# Tuning a nanobody against an actinomycete transcriptional regulator

The starting design is a nanobody that sets its CDR2 loop against a helix of the target, a transcriptional regulator from Actinomycetes. All poses and binding outcomes here come from structure prediction rather than experiment.

Target: MNTYTARATREENWWTITVDEVPGLFTQAKRLDQIPSMVRDALTLFPEVETNPDQAQINVIPDPTYADKAAMVIKLQHASQAAQEKATAAAHATAKDFYHSGLTYRDIGKLLEVSFQHAQKLASTS

Starting nanobody: QVQLVESGGGLVQAGGSLRLSCAASGSTGSVTKSGWYRQAPGKERELVAAISRLGITRYADSVKGRFTISRDNAKNTVYLQMNSLKPEDTAVYYCNFRFRDRSSGTLRFEDYWGKGTPVTVSS

Structure prediction before any mutation:
């Protein structure tokens, strides 16, 4: 199973596609999700390179203008999710510690800036 | 079985034009590509032009801008318009159709070749 690198450059309302491993292969698509099928179809014209176009793996790389900005957003979204998971774990651990130190749920809620009902839930779950 | 019938070859003066045709009979709905190859005496068979199922084309560098591949899917026919012919274009031209064989449960292709049509370009 061969892998191909399809580089997509935005030109007007189209993605223009070249493939690193196959010089001379050019195609285009309206949408990024169409690129694998367009490349597999074009590979049928290069049997000396690919004998099995339908099983070719197509790695689509949009030009850096779009790809880098999208990657930054995805990275920030993953960091936000990880931070939320850490905060939740810390809230549970801290609420339990405060409760075992003798604080009321009402005081725990004040300190953690949550309702006393939420503080009770945080401190009482195993 | 698939049968290929080529036509349109012959003798032409340099600078002239020819139009090759190749019709596939006994066709299937699974043509993955079709096109034209050529073989000059003492040389290996080389790609001239090909067209994919979705209409993407490939040309040899030596014929770009002079030759045009097209097809008529209703007739299972592929054409090669050859303009601005040069003596170096002299060769036997073979049409090719490639079909996907889906009967075995494995993905494989079958190539069919025409018998060849001679093209001679005189200076």
């Amino acid at each position: 199973m061969n892998t191909y690198t399809a580089r997509a450059t935005r030109e007007e309302n189209w993605w223009t596609i070249t493939v690193d491993e196959v010089p001379g292969l050019f195609t285009q698509a309206k949408r990024l999700d169409q690129i694998p099928s367009m490349v597999r179809d074009a590979l049928t014209l290069f049997p000396e390179v690919e004998t099995n176009p339908d099983q070719a793996q197509i790695n689509v790389i949009p030009d850096p203008t779009y790809a880098d900005k999208a990657a930054m957003v995805i990275k920030l979204q993953h960091a936000s999710q990880a931070a939320q998971e850490k905060a939740t774990a810390a809230a549970h651990a801290t609420a339990k510690d405060f409760y075992h130190s003798g604080l009321t749920y009402r005081d725990i809620g004040k300190l953690l800036e949550v309702s006393f009902q939420h503080a009770q839930k945080l401190a009482s779950t195993s | 079985q698939v049968q290929l019938v080529e036509s349109g070859g012959g003798l032409v003066q340099a600078g002239g034009s020819l139009r090759l045709s190749c019709a596939a009979s006994g066709s299937t709905g699974s043509v993955t590509k079709s096109g034209w190859y050529r073989q000059a005496p003492g040389k290996e068979r080389e790609l001239v032009a090909a067209i994919s199922r979705l209409g993407i084309t490939r040309y040899a560098d030596s014929v770009k801008g002079r030759f045009t591949i097209s097809r008529d899917n209703a007739k299972n026919t592929v054409y090669l318009q050859m303009n601005s012919l040069k003596p170096e274009d002299t060769a036997v031209y073979y049409c090719n159709f490639r079909f996907r064989d889906r009967s075995s449960g494995t993905l494989r292709f079958e190539d069919y070749w025409g018998k060849g049509t001679p093209v001679t370009v005189s200076s």

Numbering runs sequentially along each chain, not by an antibody scheme. Binder S52, R53 and L54 hydrogen-bond to target D41, while binder K33, S52, I56 and R58 surround target L45. Farther along, CDR3 meets target P53 and D54.

## Trial 1: A50V+I56Y+R58M

In CDR2, A50 grazes target L45, and I56 rests against target T27, M38, D41, A42 and L45. Binder R58 lies along target L45 and F46, hydrogen-bonds to the L45 backbone and forms a salt bridge with E48.

The variant is a far poorer predicted binder, with no reliable pose. Methionine cannot make arginine's polar bonds and tyrosine may crowd the helix, but the effects cannot be separated.

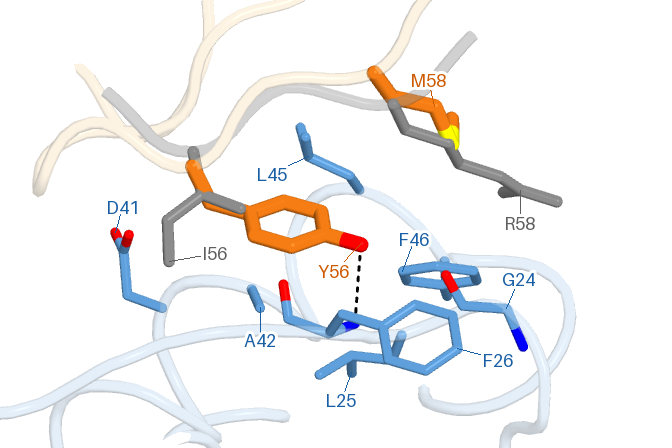
I56Y and R58M near target D41, A42, L45 and F46, with old side chains gray, new ones orange and target residues blue. Each close-up shows one of several predicted models, with close polar atoms joined by dashes; the description keeps to bonds found in a majority of the models.

## Trial 2: R53G

Binder R53, in CDR2, holds target D41 through a backbone hydrogen bond.

Glycine underperforms in silico. The bond survives, but binder I56 loses touch with target M38 and D41, so a more flexible loop may seat its neighbors less well.

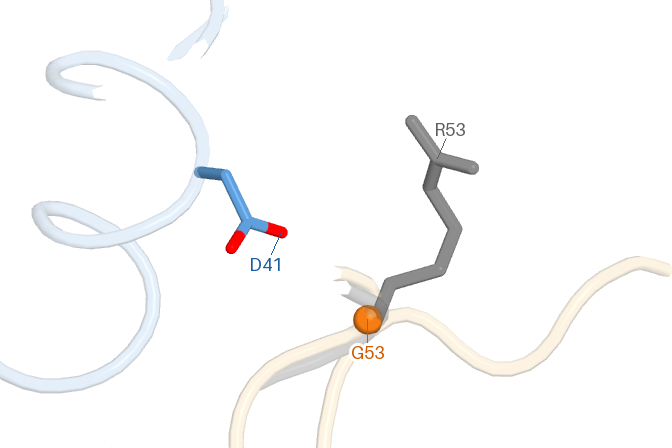
R53G beside target D41.

## Trial 3: I51L+R58Y+L107W

Binder I51 brushes target L45, and R58 bonds to target L45 and E48. In CDR3, L107 skims target N52, D54 and Q55.

The combination is far inferior by the score and cannot be placed with confidence. Losing the salt bridge is a plausible cause, though tryptophan's bulk could also matter.

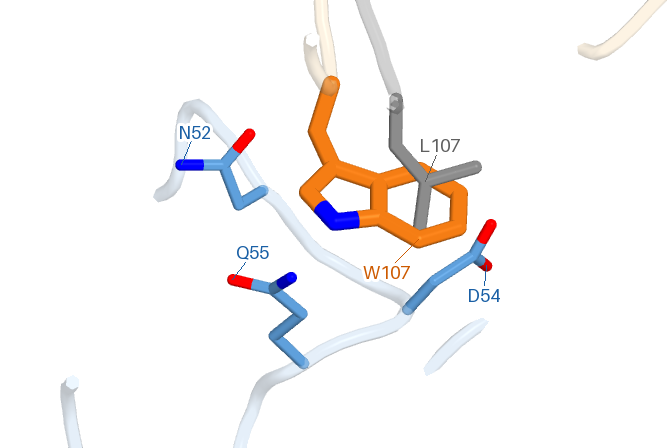
L107W near target N52, D54 and Q55.

## Trial 4: F109T

The ring of F109, in CDR3, leans on target P53.

Threonine is predicted to be tolerated, with essentially no change. It makes no lasting contact, suggesting that the ring contributes little here. The starting sequence remains the working design.

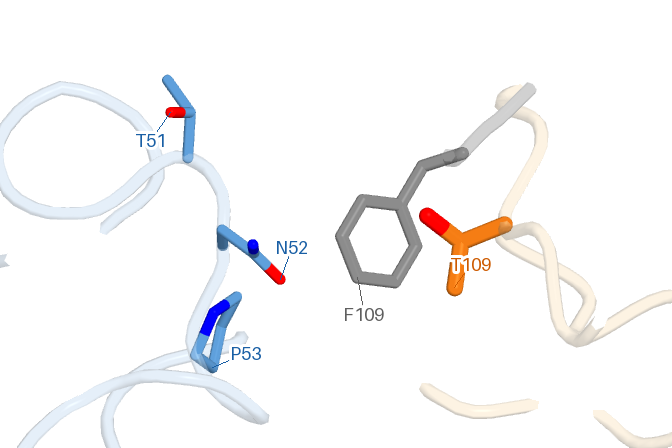
F109T near target T51, N52 and P53.

## Trial 5: T32L+R58F+R98I

In CDR1, T32 makes a backbone hydrogen bond to target T44. Binder R58 spans target L45, F46 and E48, while R98 in CDR3 just reaches target P47.

Together these are predicted to be severely damaging, and no dependable pose emerges. Phenylalanine offers target E48 no charge, making R58 a recurring but unproven suspect.

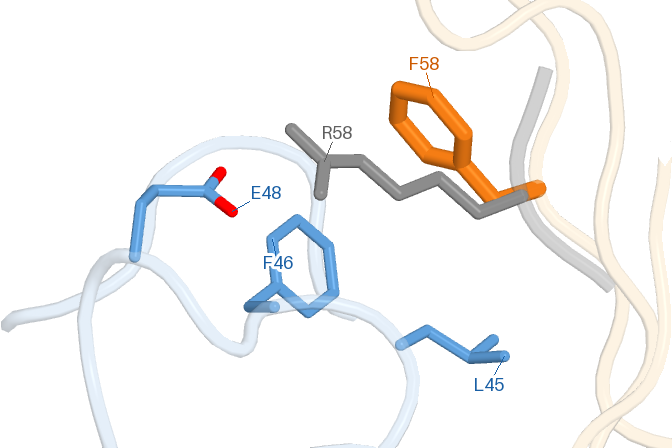
R58F beside target L45, F46 and E48.

## Trial 6: I56L+F109Y

Binder I56 covers the patch around target A42 and L45, and F109 sits against target P53.

This pair is a better predicted binder and becomes the working design. Binder L56 narrows its contacts to target A42 and L45, binder L54 picks up target M38, and Y109 hydrogen-bonds to target D54. Either a better CDR2 fit or the new hydroxyl could be responsible.

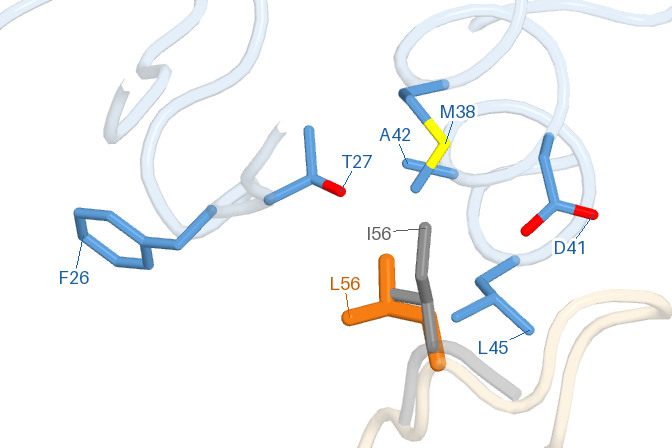
I56L among target T27, M38, D41, A42 and L45.

## Trial 7: L54M+L56K+R100L

Binder L54 contacts target M38 and D41, and L56 touches target A42 and L45. In CDR3, R100 forms a salt bridge with target D54.

The variant underperforms badly in silico. Binder M54 preserves the old contacts, K56 trades target A42 for F26 and bonds to its backbone, and L100 scarcely reaches target D54. The likely costs are the lost salt bridge and a charge on a hydrophobic patch.

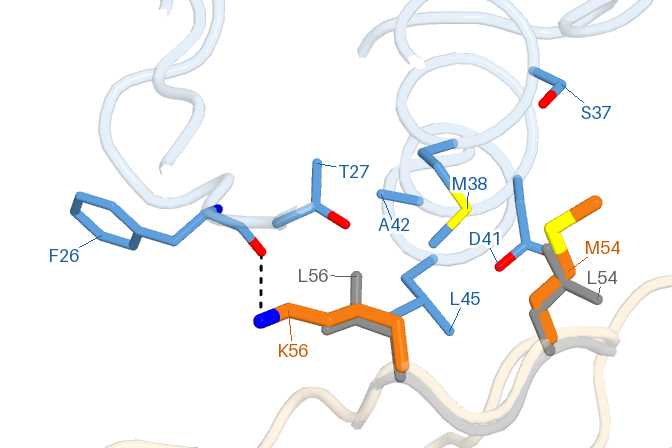
L56K and L54M near target F26, M38, D41, A42 and L45.

## Trial 8: K33R+T57S

In CDR1, K33 now lies against target T44 and L45. In CDR2, T57 only grazes target L45.

The pair is level by the score and is not kept. Binder R33 hydrogen-bonds to the target T44 backbone and exchanges L45 for P47, perhaps an even trade, while S57 stays peripheral.

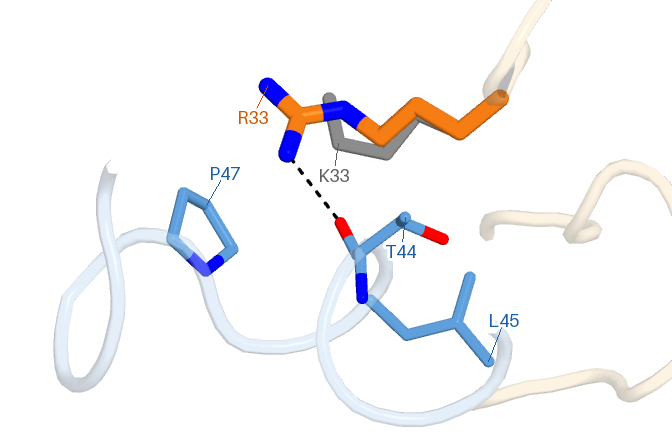
K33R beside target T44, L45 and P47.

## Trial 9: Y109L

Binder Y109 hydrogen-bonds to target D54.

Leucine is predicted to be tolerated, and the working design stays as it is. The bond disappears, leaving faint contact with target T51 and P53. That suggests the hydroxyl is dispensable and that trial 6 owes more to I56L.

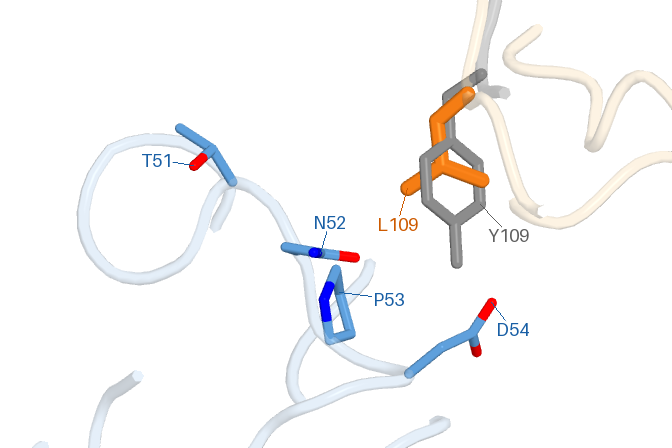
Y109L near target T51, N52, P53 and D54.

## Trial 10: L107I

In the working design, CDR3's L107 rests against target D54.

Isoleucine outperforms it in silico and is carried forward. It keeps that contact, while binder Y109 gains a hydrogen bond to the target D54 backbone and T32 regains its bond to target T44. Branching closer to the backbone may steady the loop.

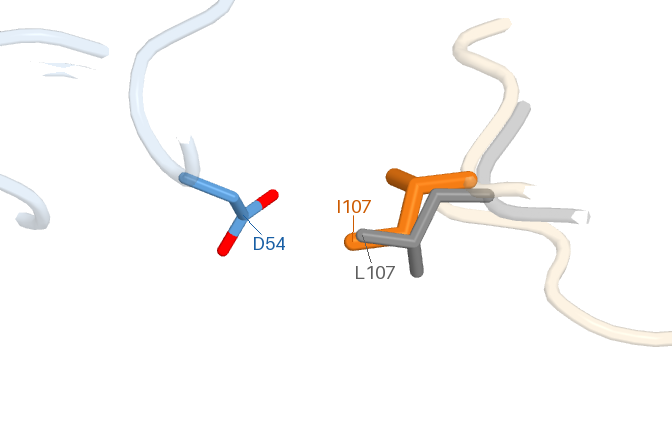
L107I beside target D54.

## Trial 11: I51L+S52Y+Y109A

Binder I51 brushes target L45, while S52 nestles against target D41 and L45 and hydrogen-bonds to D41. Binder Y109 touches target N52 and P53 and bonds to D54.

The result is a much poorer predicted binder with no trustworthy pose. Position 109 has been forgiving, so suspicion falls more on a tyrosine ring in serine's small space.

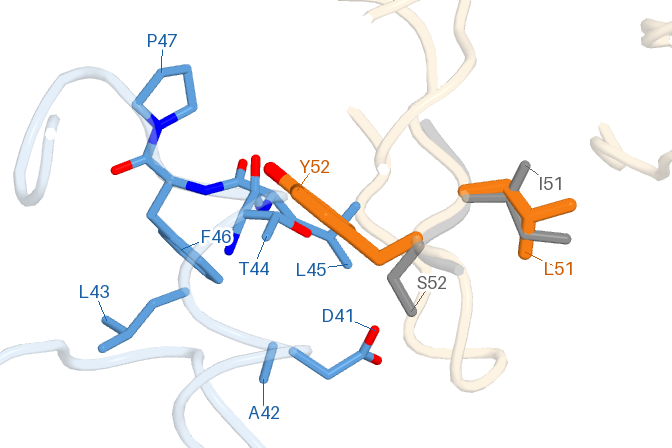
S52Y and I51L, overlaid on the earlier pose, near target D41, T44 and L45.

## Trial 12: S52V+R58F+I107K

Binder S52 bonds to target D41, R58 to target L45 and E48, and I107 leans on target D54.

By the score this set is far inferior, and its placement is uncertain. Valine and phenylalanine both remove polar bonds from CDR2, which probably outweighs any attraction between lysine and target D54.

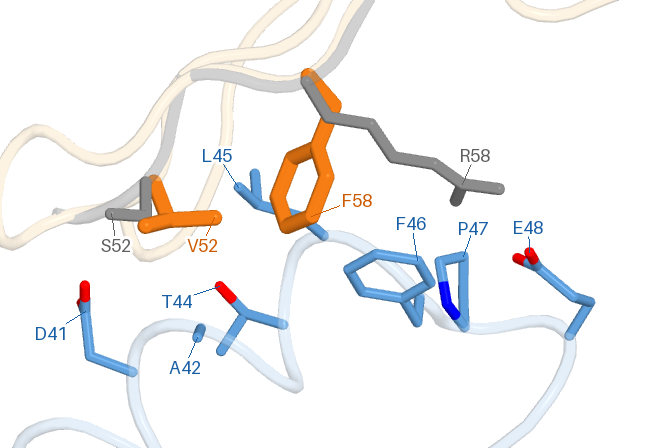
R58F and S52V, overlaid on the earlier pose, near target D41, L45, F46 and E48.

## Trial 13: R98F

Binder R98 makes only glancing contact with target P47 and T51.

Phenylalanine is predicted to be damaging. It hardly reaches target T51, and binder K33 loses target L45 and P47, so the cost may be indirect, through CDR1.

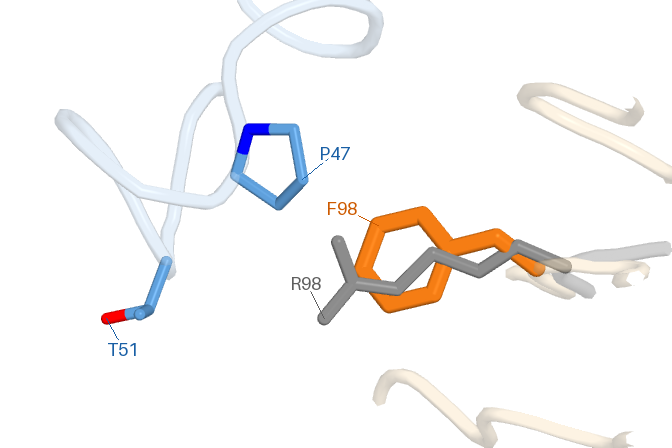
R98F near target P47 and T51.

## Trial 14: T32L+R98F+D101Y

Binder T32 holds target T44 by a backbone bond, and R98 skims target P47 and T51. In CDR3, D101 has no consistent partner.

The trio is predicted to be advantageous and becomes the working design. Binder L32 keeps the bond and adds packing against target T44, F98 grazes target P53, and Y101 stays clear. Binder K33 again loses target L45 and P47.

Since R98F alone underperforms, the gain presumably needs one or both companions. Leucine's packing is the visible candidate, but removing a negative charge near an acidic surface could also help.

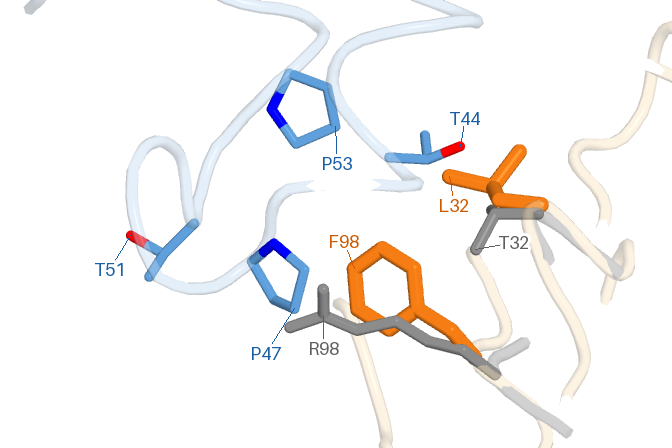
T32L and R98F near target T44, P47, T51 and P53.

## Trial 15: S52D+L54Y

Binder S52 hydrogen-bonds to target D41. Binder L54 bonds to it through the backbone and also covers target M38.

The pair underperforms heavily in silico, yielding no convincing pose. Aspartate would probably repel target D41, and tyrosine may add crowding.

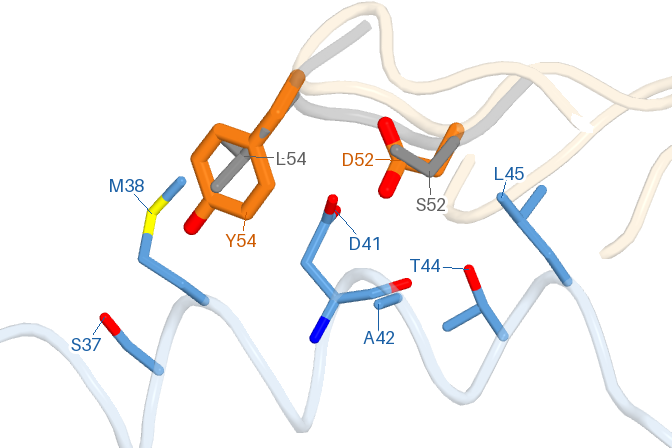
L54Y and S52D, overlaid on the earlier pose, near target M38, D41 and L45.

## What this target wants

The best design comes from trial 14 and carries T32L+I56L+R98F+D101Y+L107I+F109Y. It is a far better predicted binder than the start, with a confidently modelled interface.

Final nanobody: QVQLVESGGGLVQAGGSLRLSCAASGSTGSVLKSGWYRQAPGKERELVAAISRLGLTRYADSVKGRFTISRDNAKNTVYLQMNSLKPEDTAVYYCNFFFRYRSSGTIRYEDYWGKGTPVTVSS

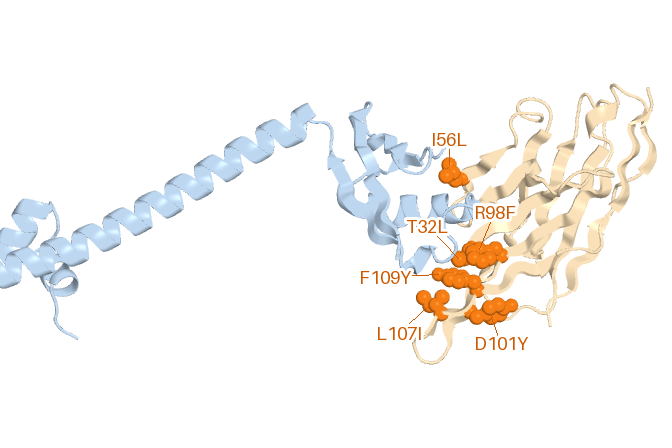
The final complex, with the target pale blue, the binder pale orange and side chains that differ from the start as orange spheres.

The predictions favor a CDR2 fitted closely around target D41 and L45. That means a small hydrogen-bond donor at binder 52, backbone bonds from 53 and 54, leucines at 54 and 56 for target M38, A42 and L45, and arginine at 58 to reach target E48.

Around that core, they favor isoleucine at binder 107 and arginine at 100, both facing target D54, and possibly leucine at 32 against target T44. Binder 109 accepts varied side chains.

Avoid glycine at binder 53 and R98F on its own. Treat replacing binder S52 or R58, or putting bulk or charge at 56, as risky: every such variant is a far poorer predicted binder, though each also carries other substitutions.